# Substitutions in an antibody Fv against ClpS

The binder covers a mostly helical face of ClpS, the bacterial adapter protein of the ATP-dependent Clp protease. This surface mixes exposed nonpolar side chains with polar ones, including several glutamates. All structures here are modelled, and every effect on binding is a computed judgment of the predicted interface, not a measurement.

Target sequence: MPKGEREWEQRGVEAEQVDEVSEPPMYRVLLHNDDFTTMEFVIFILENLFGHPSERAFEIMMHVHQRGVGVAGVFPFEVAEAKAKSATELARANEYPLLLTVEEA

Starting Fv: VH: QVQLVQSGAEVKKPGASVKVSCRASGYTLRKKQISWVRQAPGQGLEWMGWIIPGSDLTDYSQKLQGRVTMTTDTSTNTVYMELRTLQSDDTAVYYCARIPLLLPSSDSPHYKDVWGQGTTVTVSS VL: DVVMTQSPLSLPVTLGQPASISCRSSQSLVDRLGNNLLNWFQQGPGQSPRRLIYKASNRFSGVPDRFSGSGSGTDFTLKISRVEAEDVGVYYCMQDRKLQLTFGGGTKVEIK

Computed backbone of the complex, before any changes:
Amino acid sequence: MPKGEREWEQRGVEAEQVDEVSEPPMYRVLLHNDDFTTMEFVIFILENLFGHPSERAFEIMMHVHQRGVGVAGVFPFEVAEAKAKSATELARANEYPLLLTVEEA
Amino acid sequence: QVQLVQSGAEVKKPGASVKVSCRASGYTLRKKQISWVRQAPGQGLEWMGWIIPGSDLTDYSQKLQGRVTMTTDTSTNTVYMELRTLQSDDTAVYYCARIPLLLPSSDSPHYKDVWGQGTTVTVSS
Amino acid sequence: DVVMTQSPLSLPVTLGQPASISCRSSQSLVDRLGNNLLNWFQQGPGQSPRRLIYKASNRFSGVPDRFSGSGSGTDFTLKISRVEAEDVGVYYCMQDRKLQLTFGGGTKVEIK
Repeated sequence: MPKGEREWEQRGVEAEQVDEVSEPPMYRVLLHNDDFTTMEFVIFILENLFGHPSERAFEIMMHVHQRGVGVAGVFPFEVAEAKAKSATELARANEYPLLLTVEEA
Repeated sequence: QVQLVQSGAEVKKPGASVKVSCRASGYTLRKKQISWVRQAPGQGLEWMGWIIPGSDLTDYSQKLQGRVTMTTDTSTNTVYMELRTLQSDDTAVYYCARIPLLLPSSDSPHYKDVWGQGTTVTVSS
Repeated sequence: DVVMTQSPLSLPVTLGQPASISCRSSQSLVDRLGNNLLNWFQQGPGQSPRRLIYKASNRFSGVPDRFSGSGSGTDFTLKISRVEAEDVGVYYCMQDRKLQLTFGGGTKVEIK
């Protein structure tokens, strides 16, 4: 009879508490250094496609130049793939071999 | 040499659509960015957008977003620009062009712009 | 959008005399590397445009050295040191600092 009501109420309260909301998996878009793509082009795409302010775009470009690879941005998968594709196609349209890759963050 | 040859003049009524063609000769169109620029009578140049042929990646001017579509037929080496819901202020000469951007500062290569001859579109009732 | 404003609207000039055309942008065209991303185009009567200057001051191959560009930030100038009859036409500035390209309103150069 009433015994289950106390356990039910405690479990009921715990069962109604918020489900843990997990963040979506995030992906890094990586820029890879090469000998042919100009610094001007890299800054342009970081500002115009990846939305970085000029100072930040310059810092990322210099990091890629100095270390061989750098993070252009971090996004959910579909956005990361779309931005990497757009940047790659714009690079090829300007005859640059710029490589962008996407990896899980 | 490289040329962009556009389709002929068109006369349209308000509310109609127009589709202008731009055929490349002397090179393969694939992966070379093509811009569209228009010029209303007695007015300046207005950039409409660009397309990368083959992939058909596009970016349109904010003013024309939703009314303009750019496409490619790689089998005929041709880019198309379609402008819908025409109004009288869409009367203009429409150019396709290959305009390399962000050129290097030092040891400049000999870059070359290529412009189509223009297509006159007249919108009148 | 970056608004590009040219002056004068019309520029009558005597053959052999200098001409000067101004272009002003609503925001800075300088990039983090110090480049000014401004272009100058010329459009002769009944012709398609052609580019004269890129990065504010660099002449394209085949452009006569009487054409020179200068300026930085938001204020730019195209100069023709000695105007020739073939220089008649409308001149446009255009910024490529942003993906959304914009042109100035044009300056008509004509011989008086």

H: and L: mark the binder's heavy and light chains, each numbered sequentially, and residues without a prefix belong to the target. Each variant is made from and compared with the parent sequence, the best design up to that point.

## 1. H:L102M

What happens when methionine replaces this CDR-H3 leucine?

Predicted binding is about the same, so the parent sequence stays. Both side chains pack against F41 and F44, which suggests that this aromatic patch accepts either a branched or an unbranched nonpolar partner of similar size.

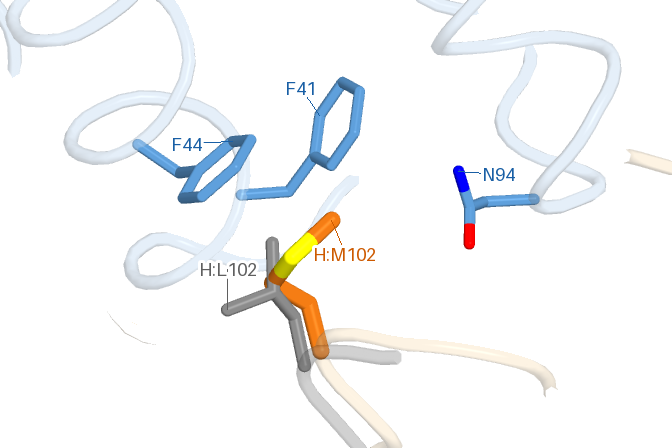
H:L102M near F41, F44 and N94, with the old side chain gray, the new one orange and target residues blue. The close-ups each come from a single predicted structure, whose polar contacts are dashed; a bond that most other predictions lack is treated as absent in the text.

## 2. H:Q33R

How does arginine compare with glutamine in CDR-H1?

The variant is predicted to bind much more tightly and becomes the parent sequence. Both residues only graze L90, A93 and N94, so direct contacts do not explain the gain. Elsewhere, backbone hydrogen bonds appear from H:L101 to N94 and from L:R97 to N48, and L:L99 now packs against L49. Arginine may help indirectly, by settling the neighboring loops.

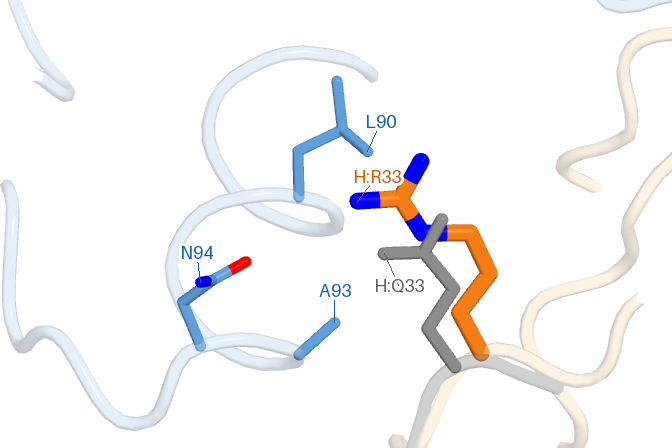
H:Q33R beside L90, A93 and N94.

## 3. L:L33F

What does an aromatic ring do in place of this CDR-L1 leucine?

It is predicted to weaken binding and is not kept. Leucine lies against M39, E40, I43 and F58. Phenylalanine keeps the first three but loses F58, and L:R97 loses its hydrogen bond to S54. The larger, rigid ring may disturb the fit nearby.

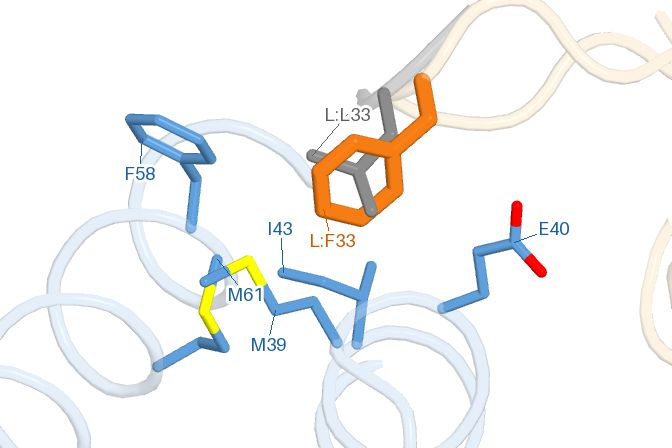
L:L33F with M39, E40, I43, F58 and M61.

## 4. H:S55E

How does the design fare with glutamate for serine in CDR-H2?

This variant is predicted to bind much more weakly and is dropped. Serine rests against E89, whereas the glutamate variant has no reliably modelled placement. A longer, negative side chain next to a target carboxylate plausibly brings both crowding and repulsion.

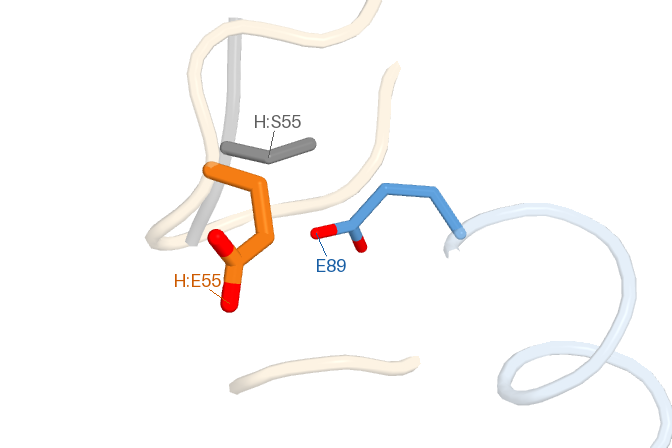
H:S55E near E89, with the variant laid onto the earlier design's pose.

## 5. L:R97G

What follows if this CDR-L3 arginine becomes glycine?

Weaker binding is predicted, so arginine stays. It forms a salt bridge with E47, a hydrogen bond to S54 and a backbone hydrogen bond to N48. Glycine retains only the backbone bond. L:R32 gains packing against E55, but that apparently does not make up for the missing side chain.

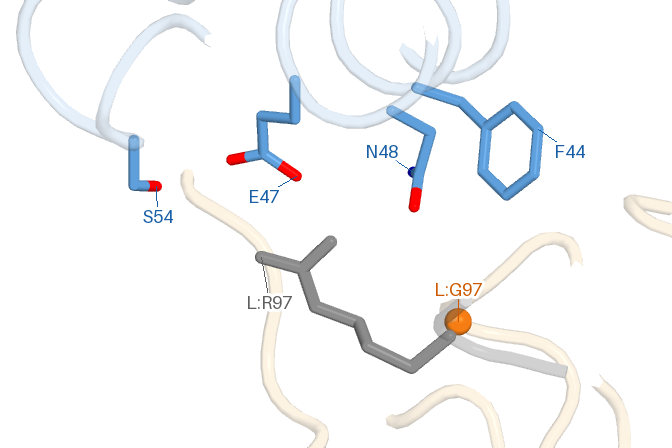
L:R97G with F44, E47, N48 and S54.

## 6. L:R97N

And if the same arginine becomes asparagine?

The variant is predicted to bind far more weakly and is set aside. Its position on the target is uncertain. Asparagine is neutral and probably too short to bridge E47 and S54, though that does not explain why it fares worse than glycine.

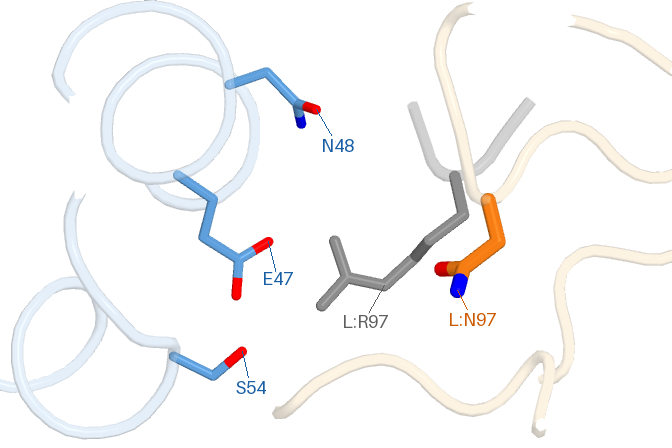
L:R97N near E47, N48 and S54.

## 7. L:R97K

What about lysine at this position?

Predicted binding is much weaker, and the parent sequence is unchanged. No dependable binding arrangement emerges, even though the positive charge is preserved. Arginine's broad guanidinium group may engage E47 and S54 together in a way that lysine's single amine cannot.

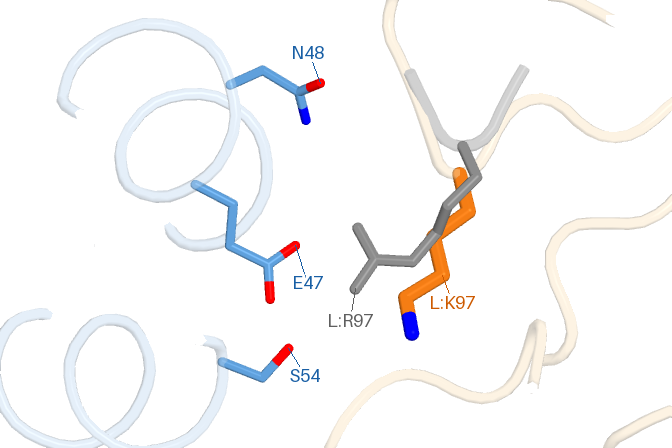
L:R97K alongside E47, N48 and S54.

## 8. L:K55R

What is the effect of exchanging lysine for arginine in CDR-L2?

The variant is predicted to bind far more weakly and is discarded. In the parent sequence, lysine only brushes E40. Arginine packs against it and forms a salt bridge, but H:L101 loses its backbone hydrogen bond to N94. The local gain may come at the cost of the fit across the interface.

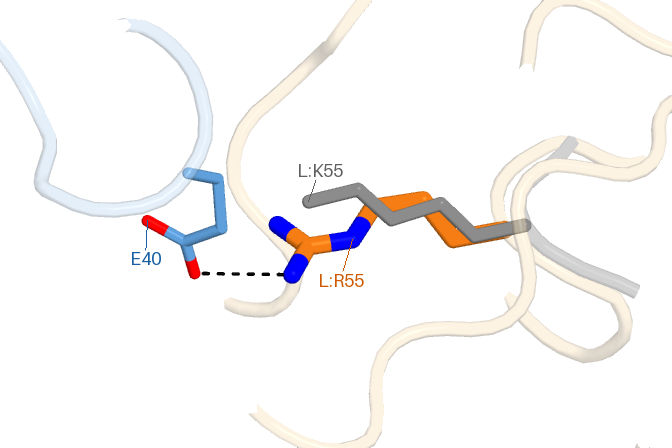
L:K55R next to E40.

## 9. L:L99Q

How does glutamine do in place of this CDR-L3 leucine?

It is expected to weaken binding greatly, so leucine remains. Leucine packs among F44, N48, L49 and L90 and makes a backbone hydrogen bond to N48. The glutamine variant cannot be placed with confidence. A polar amide probably suits this largely nonpolar site poorly.

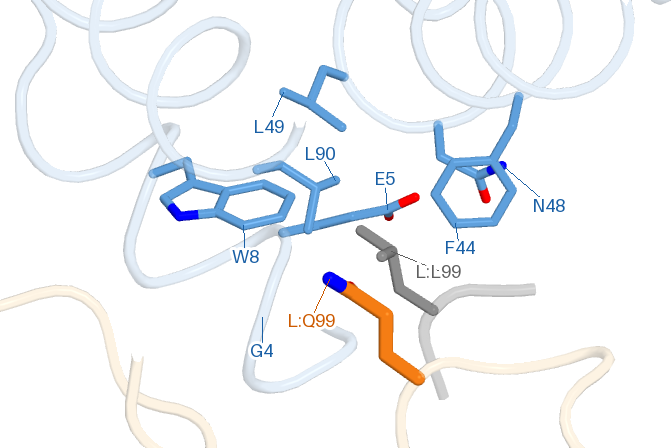
L:L99Q with target residues including F44, N48, L49 and L90.

## 10. L:R97F

What does phenylalanine do in place of the CDR-L3 arginine?

The prediction is much weaker binding, and the substitution is not kept. The modelled complex is again unreliable, and a phenyl ring cannot reproduce the polar bonds to E47 and S54. Every replacement tried here gives up the guanidinium group, although why glycine costs least remains unclear.

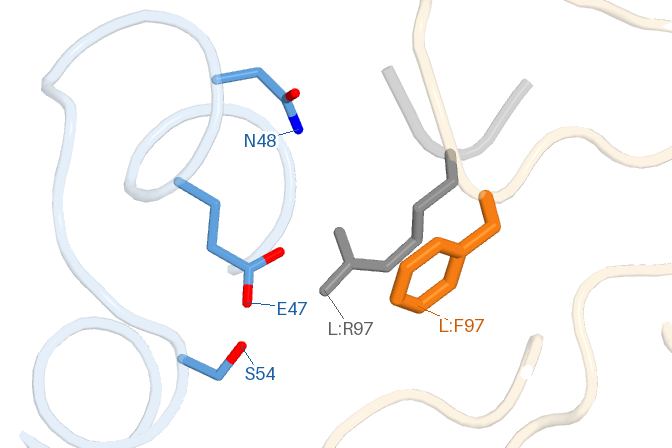
L:R97F near E47, N48 and S54.

## 11. L:L33V

What happens when the CDR-L1 leucine is shortened to valine?

The variant is predicted to bind about as tightly as the parent sequence, which stays. Valine packs only against E40, giving up M39, I43 and F58. Those contacts therefore seem dispensable, and phenylalanine's penalty more likely reflects its bulk than the loss of F58.

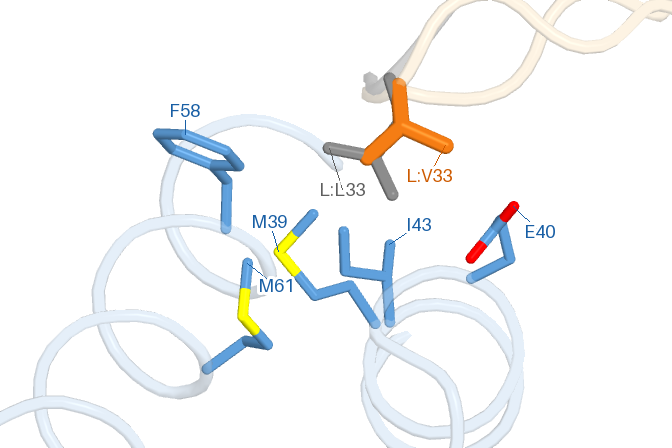
L:L33V with M39, E40, I43, F58 and M61.

## 12. L:L99Y

How does tyrosine compare with leucine at this CDR-L3 position?

It is predicted to make binding far weaker and is dropped. No trustworthy pose is obtained, so its contacts are unknown. Taken with glutamine, the result suggests that the site between F44, L49 and L90 favors a compact nonpolar side chain.

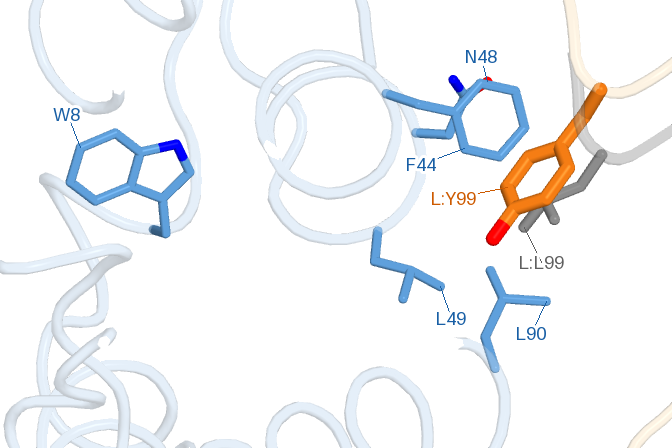
L:L99Y with W8, F44, N48, L49 and L90.

## 13. L:D96E

What comes of lengthening this CDR-L3 aspartate to glutamate?

The variant is predicted to bind more tightly and becomes the parent sequence, now carrying H:Q33R/L:D96E. Both acids make only glancing contact with F44, so the contacts offer no explanation. The extra methylene may help support the loop from within the antibody.

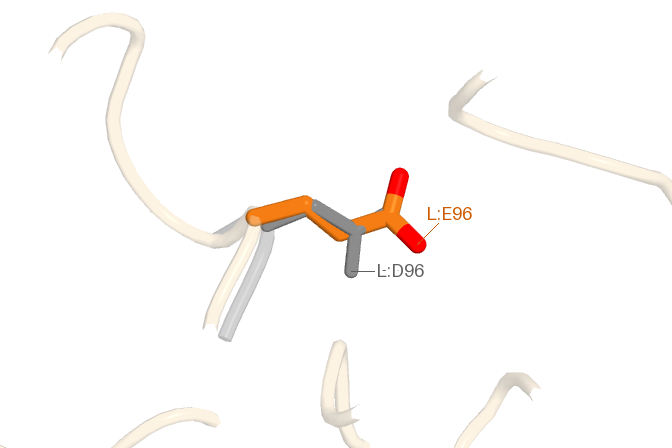
L:D96E, with no target residue close enough to be drawn.

## 14. L:L33E

What if the CDR-L1 leucine becomes glutamate?

Binding is predicted to be much weaker, and leucine is retained. Glutamate touches E40 and I43 but loses M39 and F58, while L:R32 picks up I43. Since valine sheds more packing without a penalty, the likelier cause is a negative charge placed against E40.

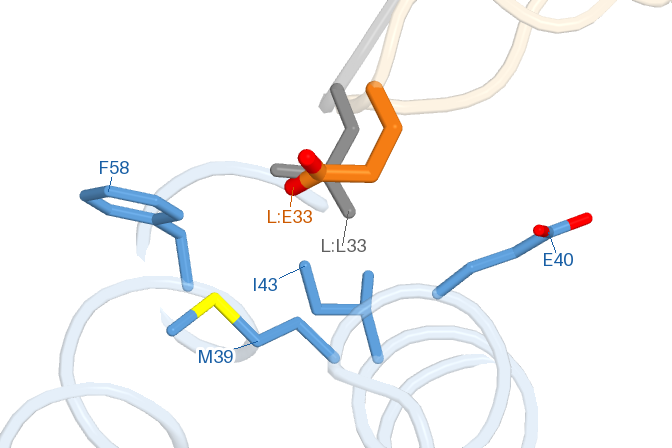
L:L33E with M39, E40, I43 and F58.

## 15. L:D31N

What does swapping aspartate for asparagine do in CDR-L1?

This variant is predicted to bind more tightly and takes over as the parent sequence. Aspartate holds a negative charge close to E40, whereas asparagine hydrogen bonds to it. A side chain of nearly the same shape thus appears to turn repulsion into attraction.

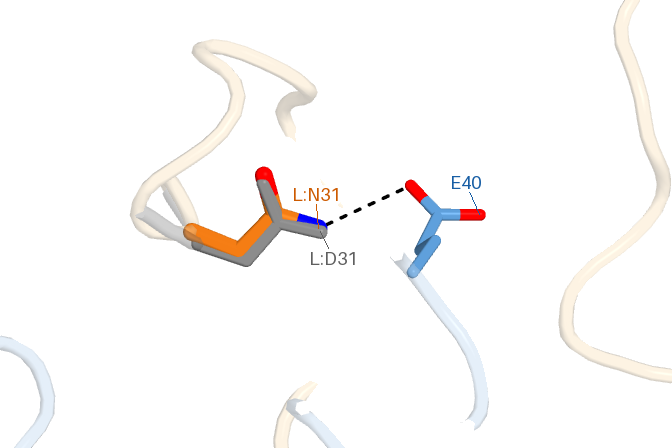
L:D31N next to E40.

## 16. L:E96W

How does tryptophan fare in place of the CDR-L3 glutamate?

The variant is predicted to bind far more weakly, so glutamate stays. Tryptophan likewise scarcely reaches F44. Elsewhere, H:L102 gains a backbone hydrogen bond to Y96, H:P104 packs against Y96 and L:R32 meets S54. These added contacts do not explain the loss, but they may reflect loops displaced by the bulky ring.

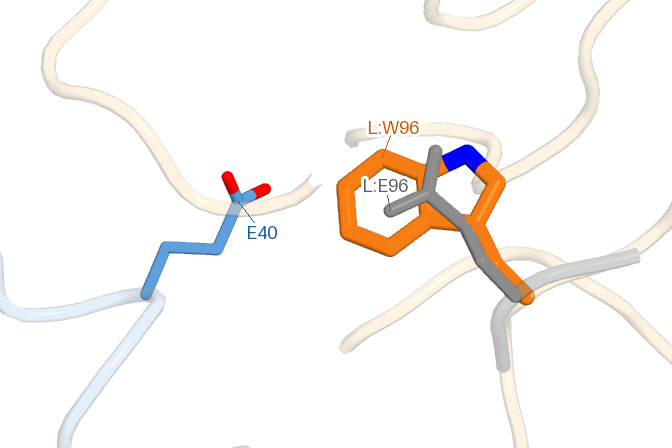
L:E96W with E40.

## The resulting design

The best design overall is H:Q33R/L:D31N/L:D96E. It is predicted to bind much more tightly than the starting Fv, and its interface is modelled with confidence.

Final Fv: VH: QVQLVQSGAEVKKPGASVKVSCRASGYTLRKKRISWVRQAPGQGLEWMGWIIPGSDLTDYSQKLQGRVTMTTDTSTNTVYMELRTLQSDDTAVYYCARIPLLLPSSDSPHYKDVWGQGTTVTVSS VL: DVVMTQSPLSLPVTLGQPASISCRSSQSLVNRLGNNLLNWFQQGPGQSPRRLIYKASNRFSGVPDRFSGSGSGTDFTLKISRVEAEDVGVYYCMQERKLQLTFGGGTKVEIK

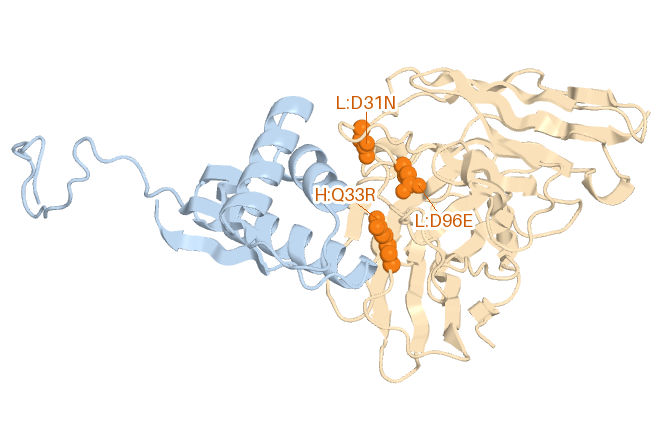
The whole final complex, with the target pale blue, the binder pale orange and side chains that differ from the start as orange spheres.

## What this target wants from a binder

The predictions favor medium-sized nonpolar side chains over the target's hydrophobic patch: leucine at L:99 against F44 and L49, and leucine or methionine at H:102 against F41 and F44. H:W50, H:I52 and H:L57 together cover S86, E89 and L90, though they were not varied.

Around the glutamates, the predictions favor particular polar partners. L:R97 bridges E47 and S54, and E40 is met by neutral L:N31 and L:N35 together with L:K55, which forms a salt bridge in the final model. Leucine or valine suits L:33, and serine is preferred to glutamate at H:55. H:R33 and L:E96 are favored despite scarcely touching the target.

The changes to avoid, on these predictions, are acids beside E40 or E89, aromatic rings at L:33, L:96, L:97 or L:99, and a polar side chain at L:99. Lysine and arginine should not be treated as interchangeable, since the exchange at either L:55 or L:97 is predicted to weaken binding greatly.